The target is the PhiH1 repressor-like protein from Halobacteria.

Target sequence: MSTAEPIMDADDMRDADWAILEVLREGRANAPLIAEQAGYSAQYVRERLGRLKQDDIVEPLGHGMYAINPEEIPNREDGDA

Starting nanobody, numbered sequentially along the chain: QVQLVESGGGLVQAGGSLRLSCAASGSTSNFPLMGWYRQAPGKQREVVATSDSDGITYYADSVKGRFTISRDNDKNTVDLQMNNLKPEDTADYYCRALEFDSDYDVDYYWGQGTQVTVSS

Here is the predicted structure of the unmutated complex.
């Protein structure tokens, strides 16, 4: 039942994913707060949080709250480094 | 430095229309996410409309069907066409843009705002 730890690279990230992560850098938040601050619907945010959780980029903290796992965040412009 | 400059605000009668425009200066970079927020006196700033480079557009329920957001990525502008304006649309309107400035860092930038007043 264990799945491989999938790794989302920067090309897999949507604009919404980056906006969600920026909100979460300020601290833990739930989908409604993230949606208001990132500028997306709460339903879309929940969909993206599910995808980000699948790749361990975010972790659920209970009660709808999420936090980032900074070490799992893909590099946006890895090729220029 | 990136600066966002709003224009198009003003006084308009209820039922009228205004078009807000926001242009980035100090950078030629494309912005993945651009949008409009507003703040009425005594209220918290709220999202009005956003548009991203993945084709996702969001509108607050209070403006759906009346407001249309559009982008010109060649000019780094985002416009908000506001039709059938109501007194409750009276607010300072702020442009916001997302910029990638490092491998995983993301910055938001805000304009200084443009006032929209809708009289009955």
């Amino acid at each position: 039942m264990s799945t491989a730890e999938p790794i989302m690279d920067a090309d897999d990230m949507r604009d919404a994913d980056w906006a969600i992560l920026e909100v979460l850098r300020e601290g833990r938040a739930n989908a409604p707060l993230i949606a208001e601050q990132a500028g997306y619907s709460a339903q879309y945010v929940r969909e993206r949080l599910g995808r980000l959780k699948q790749d361990d980029i975010v972790e659920p903290l209970g009660h709808g709250m999420y936090a980032i796992n900074p070490e799992e965040i893909p590099n946006r412009e890895d090729g220029d480094a | 430095q990136v600066q966002l400059v709003e224009s198009g605000g003003g006084l308009v009668q209820a039922g009228g229309s205004l078009r807000l425009s926001c242009a980035a200066s100090g950078s030629t970079s494309n912005f993945p996410l651009m949008g409009w927020y507003r703040q009425a006196p005594g209220k918290q700033r709220e999202v009005v409309a956003t548009s991203d480079s993945d084709g996702i557009t969001y509108y607050a329920d209070s403006v759906k069907g009346r407001f249309t957001i559009s982008r010109d990525n060649d000019k780094n502008t985002v416009d908000l066409q506001m039709n059938n304006l109501k007194p409750e649309d009276t607010a300072d309107y702020y442009c916001r843009a997302l910029e990638f400035d490092s491998d995983y860092d993301v910055d938001y930038y805000w304009g200084q705002g443009t006032q929209v007043t809708v009289s009955s």

All structures and binding changes described here come from computational prediction, and none has been measured.

## Design 1

With T50->Q/S53->R/F100->W, computed binding goes down sharply from the starting design. In CDR2, T50 had hydrogen-bonded to the backbone of target G39, and S53 to target D15, while F100 in CDR3 lay against target W18 and R76. All three replacements are larger and may crowd these sites, but the variant cannot be placed reliably, and no single edit can be blamed.

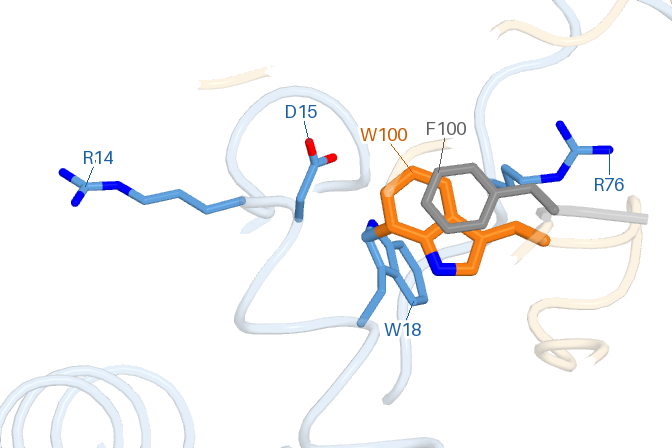
F100->W near target R14, D15, W18 and R76, with the old side chain gray, the new one orange and target residues blue. Dashes in these pictures mark polar contacts in a single prediction; only those that persist from model to model count as bonds in the text.

## Design 2

D52->E has a strongly negative predicted effect. This CDR2 aspartate hydrogen-bonds to target Y40 and rests against it and target D15, despite sharing the latter's charge. The variant's pose is uncertain, but since glutamate keeps the charge and adds one methylene, side-chain length probably matters here.

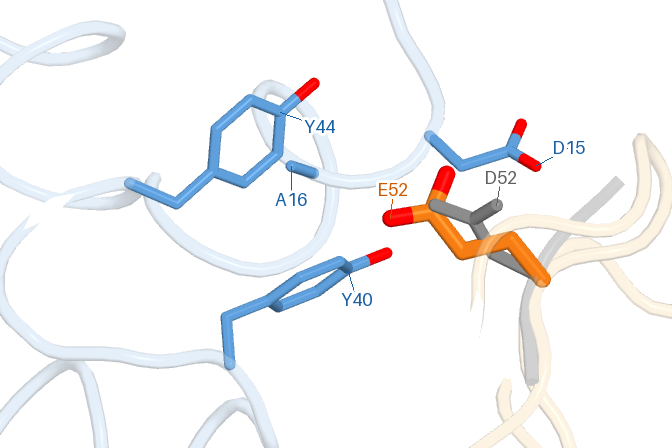
D52->E, laid onto the earlier pose, beside target D15, A16, Y40 and Y44.

## Design 3

Y108->N is predicted to bind worse. The CDR3 tyrosine had leaned on target E22. No dependable pose emerges, though a short amide plausibly cannot cover the surface that the ring did.

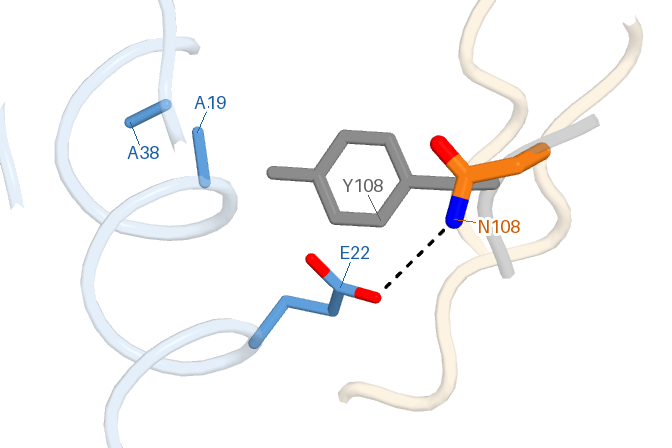
Y108->N with target A19, E22 and A38.

## Design 4

Computed binding goes down steeply with I56->L/R96->K/D105->E, and the binder's position becomes unclear. In CDR2, I56 had nestled against target Y40 and Y44. In CDR3, R96 had hydrogen-bonded to the backbone of target Q37 and A38, while D105 only grazed target R25. Each edit is conservative, yet leucine branches differently and lysine lacks arginine's spread of hydrogen-bond donors. Their separate costs are unknown.

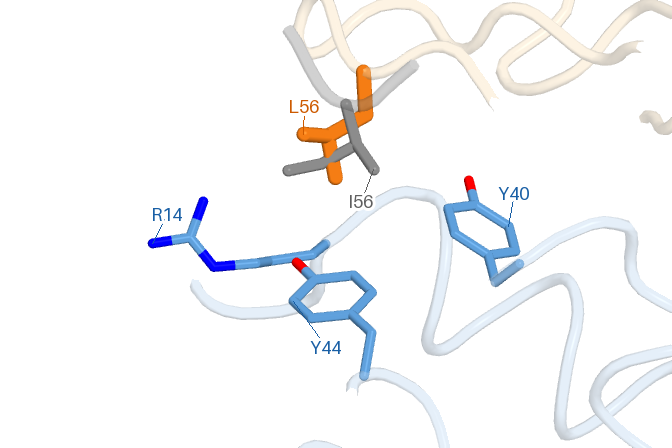
I56->L with target R14, Y40 and Y44.

## Design 5

R96->N is predicted to bind much worse. Its new contacts cannot be established, but asparagine is probably too short to reach the backbone carbonyls of target Q37 and A38. Together with the lysine in design 4, this suggests that the site suits arginine's long reach and branched, charged tip.

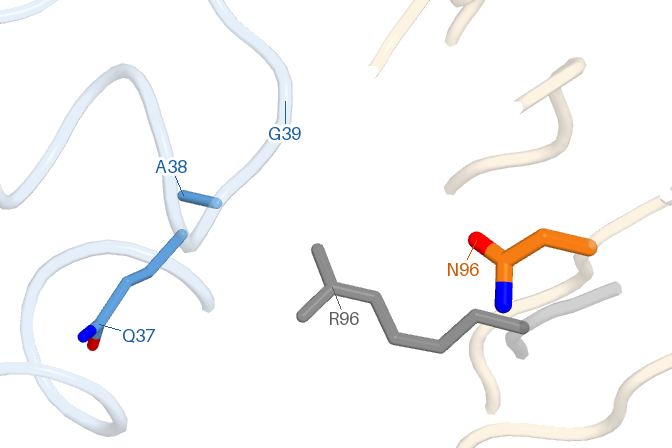
R96->N with target Q37, A38 and G39.

## Design 6

For L33->K/D52->V, the predicted effect is strongly negative. L33 in CDR1 and D52 in CDR2 both contacted target Y40. Lysine brings a charge to a formerly nonpolar contact, and valine cannot supply the aspartate's hydrogen bond. Either could be responsible, and the complex is too uncertain to tell.

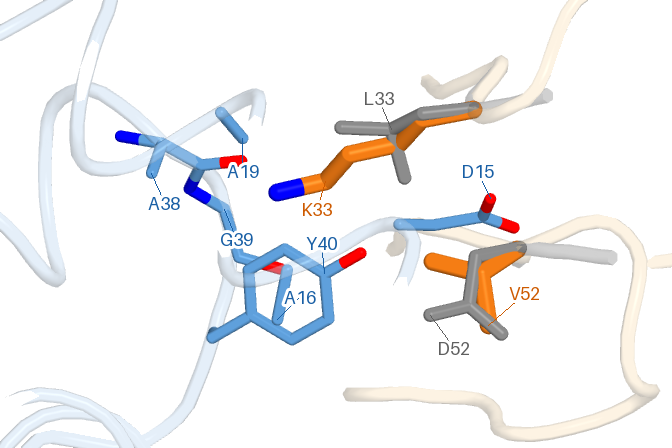
L33->K and D52->V, laid onto the earlier pose, with target D15, A38, G39 and Y40.

## Design 7

L33->M/F100->A/S102->D leaves computed binding about the same. M33 only brushes target A38 and Y40, A100 gives up the ring's packing on target W18 and R76, and D102 stays peripheral, near target E77. Binder Y108 gains contact with target A19, while R96 loses its bond to target A38. The F100 ring appears dispensable in this combination, although compensation is possible. The starting design remains the running best.

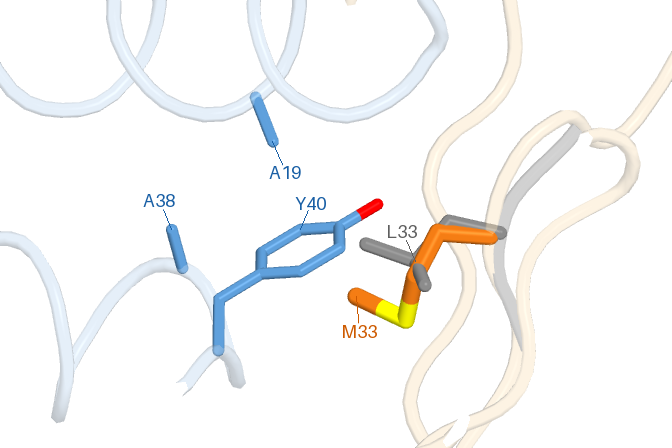
L33->M with target A19, A38 and Y40.

## Design 8

With D105->R, computed binding goes up, and this becomes the running best. The CDR3 aspartate scarcely reached target R25, whereas arginine packs against it despite their like charges. Binder Y104 shifts from target I73 to R76, and framework Y37 loses a hydrogen bond to the backbone of target Q37. The gain may come from the longer side chain's added packing, or from removing a negative charge from a binder facing an acidic target.

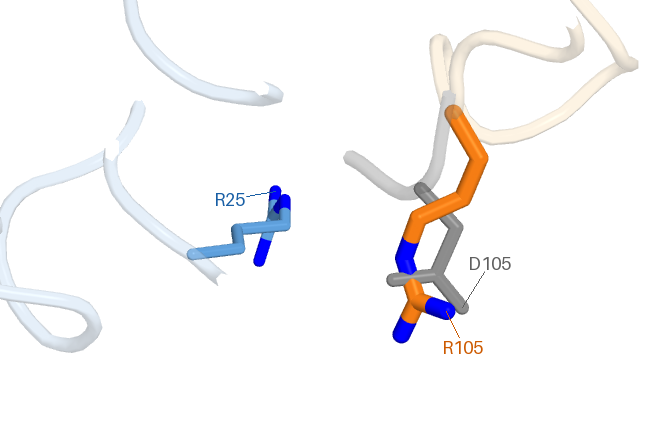
D105->R with target R25.

## Design 9

S102->R is predicted to bind about as well as the running best and is not kept. The CDR3 serine skimmed target R76 and E77, and arginine skims only R76, suggesting that the position contributes little. Framework V47 gains a backbone hydrogen bond to target E36, with no evident benefit.

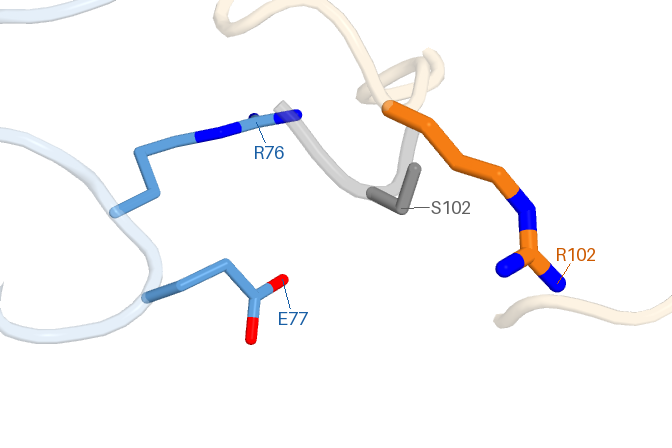
S102->R with target R76 and E77.

## Design 10

The predicted effect of S29->F is positive, and the edit is carried forward. Neither side chain at this CDR1 position makes a persistent target contact. The backbone bond from binder V47 to target E36 appears again, but it brought no gain in design 9, so the contacts do not explain the improvement.

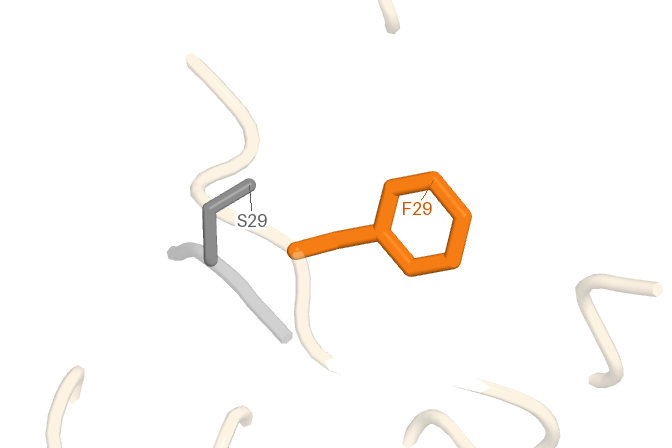
S29->F, with no target residue close enough to be drawn.

## Design 11

Y58->D/Y104->R is predicted to bind far worse and yields no trustworthy pose. Y58 in CDR2 had covered target Y40 and S41. Y104 in CDR3 had packed against target W18, N75 and R76, with hydrogen bonds to N75 and, through its backbone, R25. Exchanging both rings for charges may sacrifice this packing and put arginine beside two target arginines, but the effects cannot be separated.

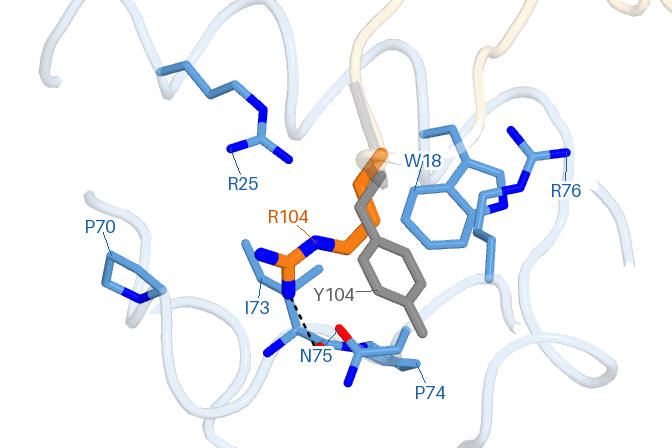
Y104->R with target W18, R25, I73, N75 and R76.

## Design 12

Computed binding goes up with E99->L/D101->S, giving a new running best. Neither CDR3 position holds a steady target contact before or after. Nearby, binder D103 gains packing on target N75 and a backbone-to-backbone hydrogen bond with target R76, while binder D107 comes close to the like-charged target E22. Removing two acidic side chains may let the loop settle differently or ease repulsion from the target.

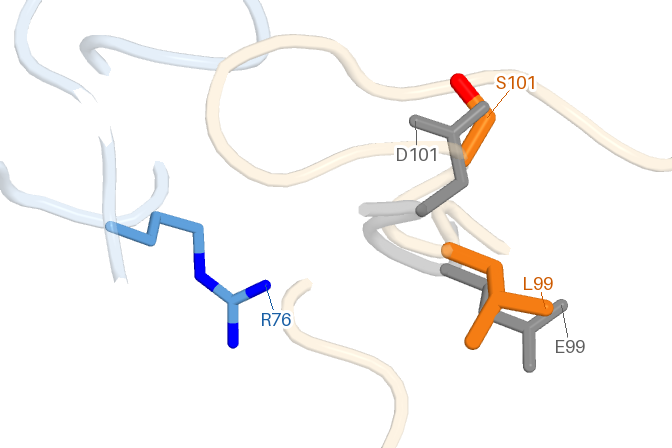
E99->L and D101->S with target R76.

## Design 13

Y58->F has an essentially neutral predicted effect and is not adopted. Phenylalanine preserves the CDR2 tyrosine's packing on target G39, Y40 and S41, so the ring seems to matter more than its hydroxyl.

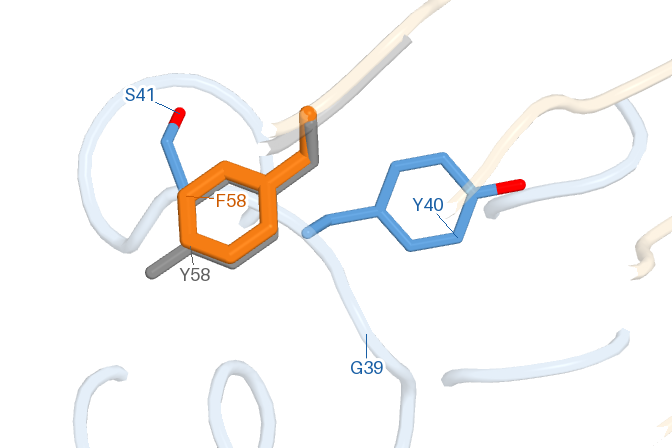
Y58->F with target G39, Y40 and S41.

## Design 14

With D52->E/Y104->L/R105->L, computed binding goes down a long way, and the pose is unresolved. In the running best, R105 forms a salt bridge with target E22, which leucine cannot do, and Y104 contacts target R25 and N75. However, D52->E, which alters the hydrogen-bond partner of target Y40, was very costly alone in design 2 and could account for this loss.

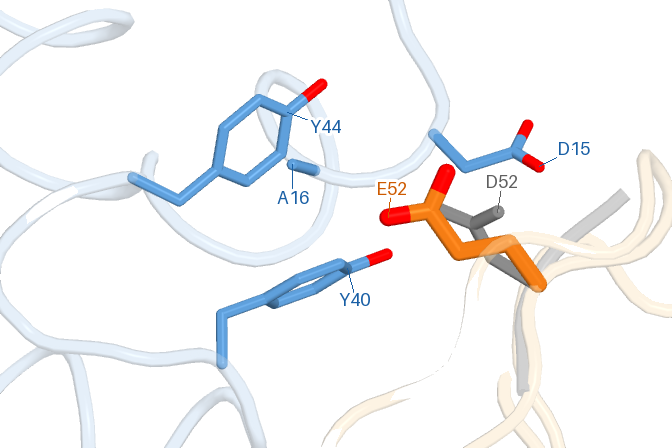
D52->E, laid onto the earlier pose, near target D15, A16, Y40 and Y44.

## Design 15

Y58->W is predicted to bind much worse. The variant has no reliable placement, but the double ring may fit poorly over target G39, Y40 and S41, where tyrosine and phenylalanine both sat well.

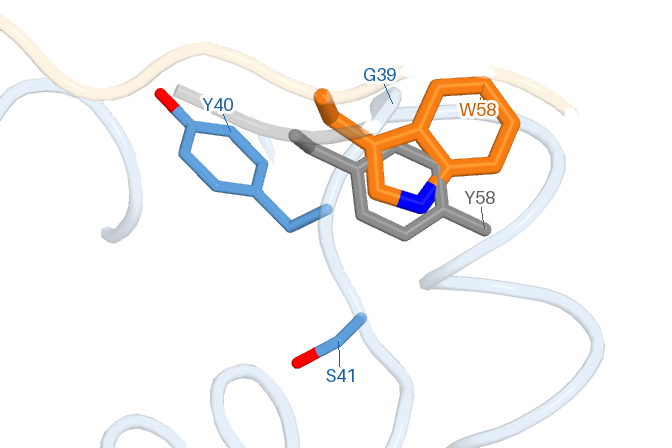
Y58->W with target G39, Y40 and S41.

## Design 16

L33->Q/D103->Y/Y104->G is predicted to bind better and becomes the running best. In CDR1, Q33 retains leucine's packing on target Y40 and adds hydrogen bonds to that residue and to the backbone of target A38 and G39. In CDR3, Y103 and G104 touch the target only lightly, giving up the hydrogen bonds to target R76 and R25 and the packing on N75.

Elsewhere, binder V47 packs against target E36, D54 gains a salt bridge with target R14, and F100 reaches target D15. Binder Y58 loses contact with target G39, and D107 moves away from target E22. Glutamine's new bonds are an appealing explanation, since an uncharged amide can satisfy exposed backbone groups, but no variant isolates that edit.

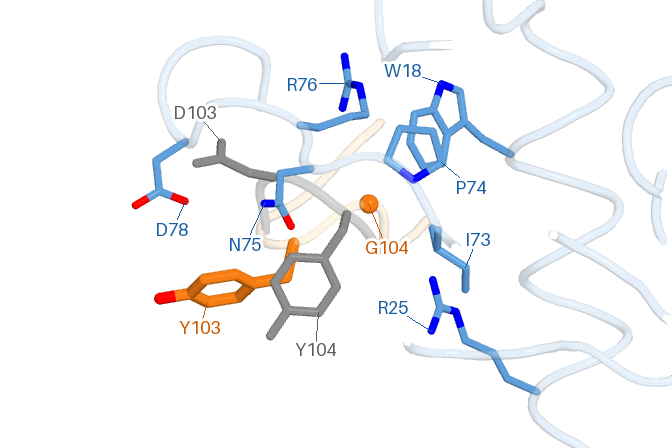
D103->Y and Y104->G with target W18, R25, N75, R76 and D78.

## Design 17

P32->A leaves computed binding roughly unchanged and is not retained. Alanine rests on target D15 as the CDR1 proline did, so a small nonpolar side chain appears sufficient. Binder Q33 loses its hydrogen bond to target Y40, suggesting that this particular bond is not essential.

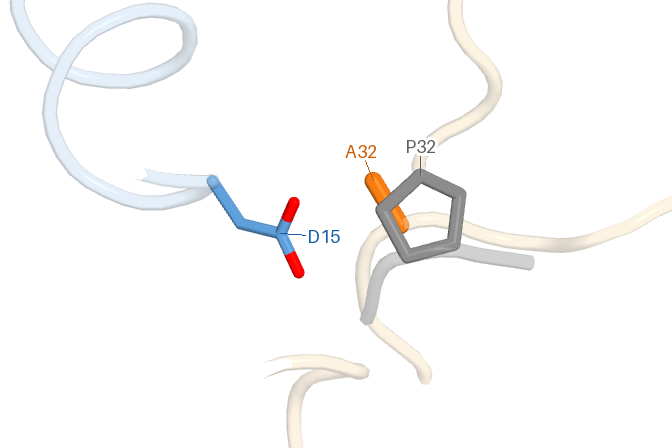
P32->A with target D15.

## Design 18

For Y58->W, now on the design 16 background, the predicted effect is strongly negative. Tryptophan still packs on target Y40 and S41, but framework V47 loses both its packing and its backbone hydrogen bond with target E36. The larger ring may shift the binder's seating, which would also fit design 15.

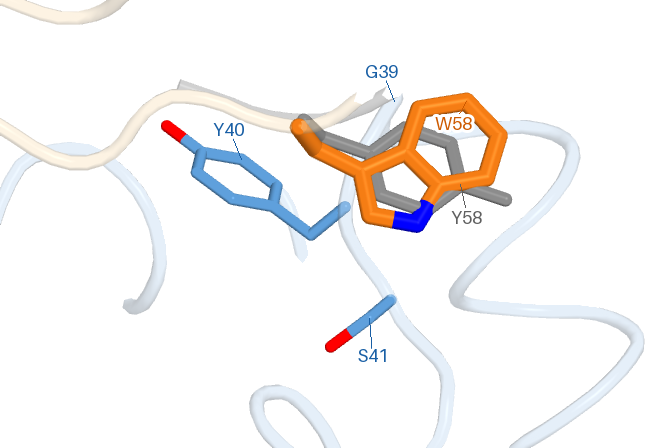
Y58->W beside target G39, Y40 and S41.

## What the predictions favor

Design 16 is the best overall and is predicted to bind far better than the start, with a confidently modelled interface. It carries S29->F/L33->Q/E99->L/D101->S/D103->Y/Y104->G/D105->R.

Final sequence: QVQLVESGGGLVQAGGSLRLSCAASGSTFNFPQMGWYRQAPGKQREVVATSDSDGITYYADSVKGRFTISRDNDKNTVDLQMNNLKPEDTADYYCRALLFSSYGRVDYYWGQGTQVTVSS

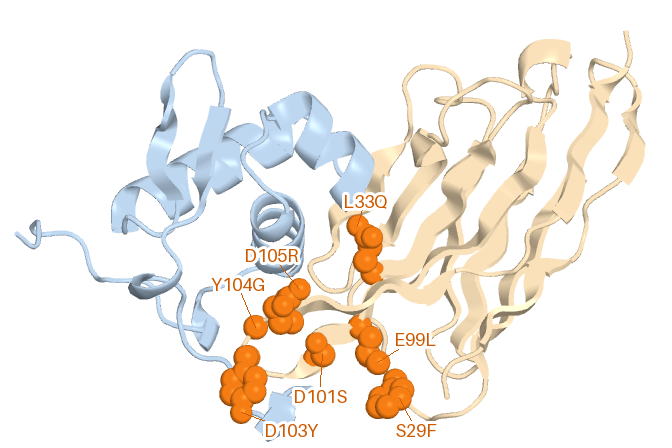
The final complex, with the target pale blue, the binder pale orange and side chains that differ from the start as orange spheres.

The predictions favor a binder that hydrogen-bonds to the target backbone from E36 to G39, using Q33, Y37, V47, T50 and the long arginine at 96. Around target Y40, they favor a short aspartate at 52, nonpolar packing from I56 and a single aromatic ring at 58. Binder S53 and D54 supply hydrogen bonds to target D15, with D54 also pairing with target R14 and a small side chain sufficing at 32.

At target W18, E22 and R25, the favored CDR3 offers packing from V106 and an arginine at 105, and keeps tyrosine at 108. Fewer acidic residues in this loop accompany better computed binding, and phenylalanine at 29 helps without direct contact. The clearest edits to avoid are glutamate at 52, tryptophan at 58 and asparagine at 96 or 108.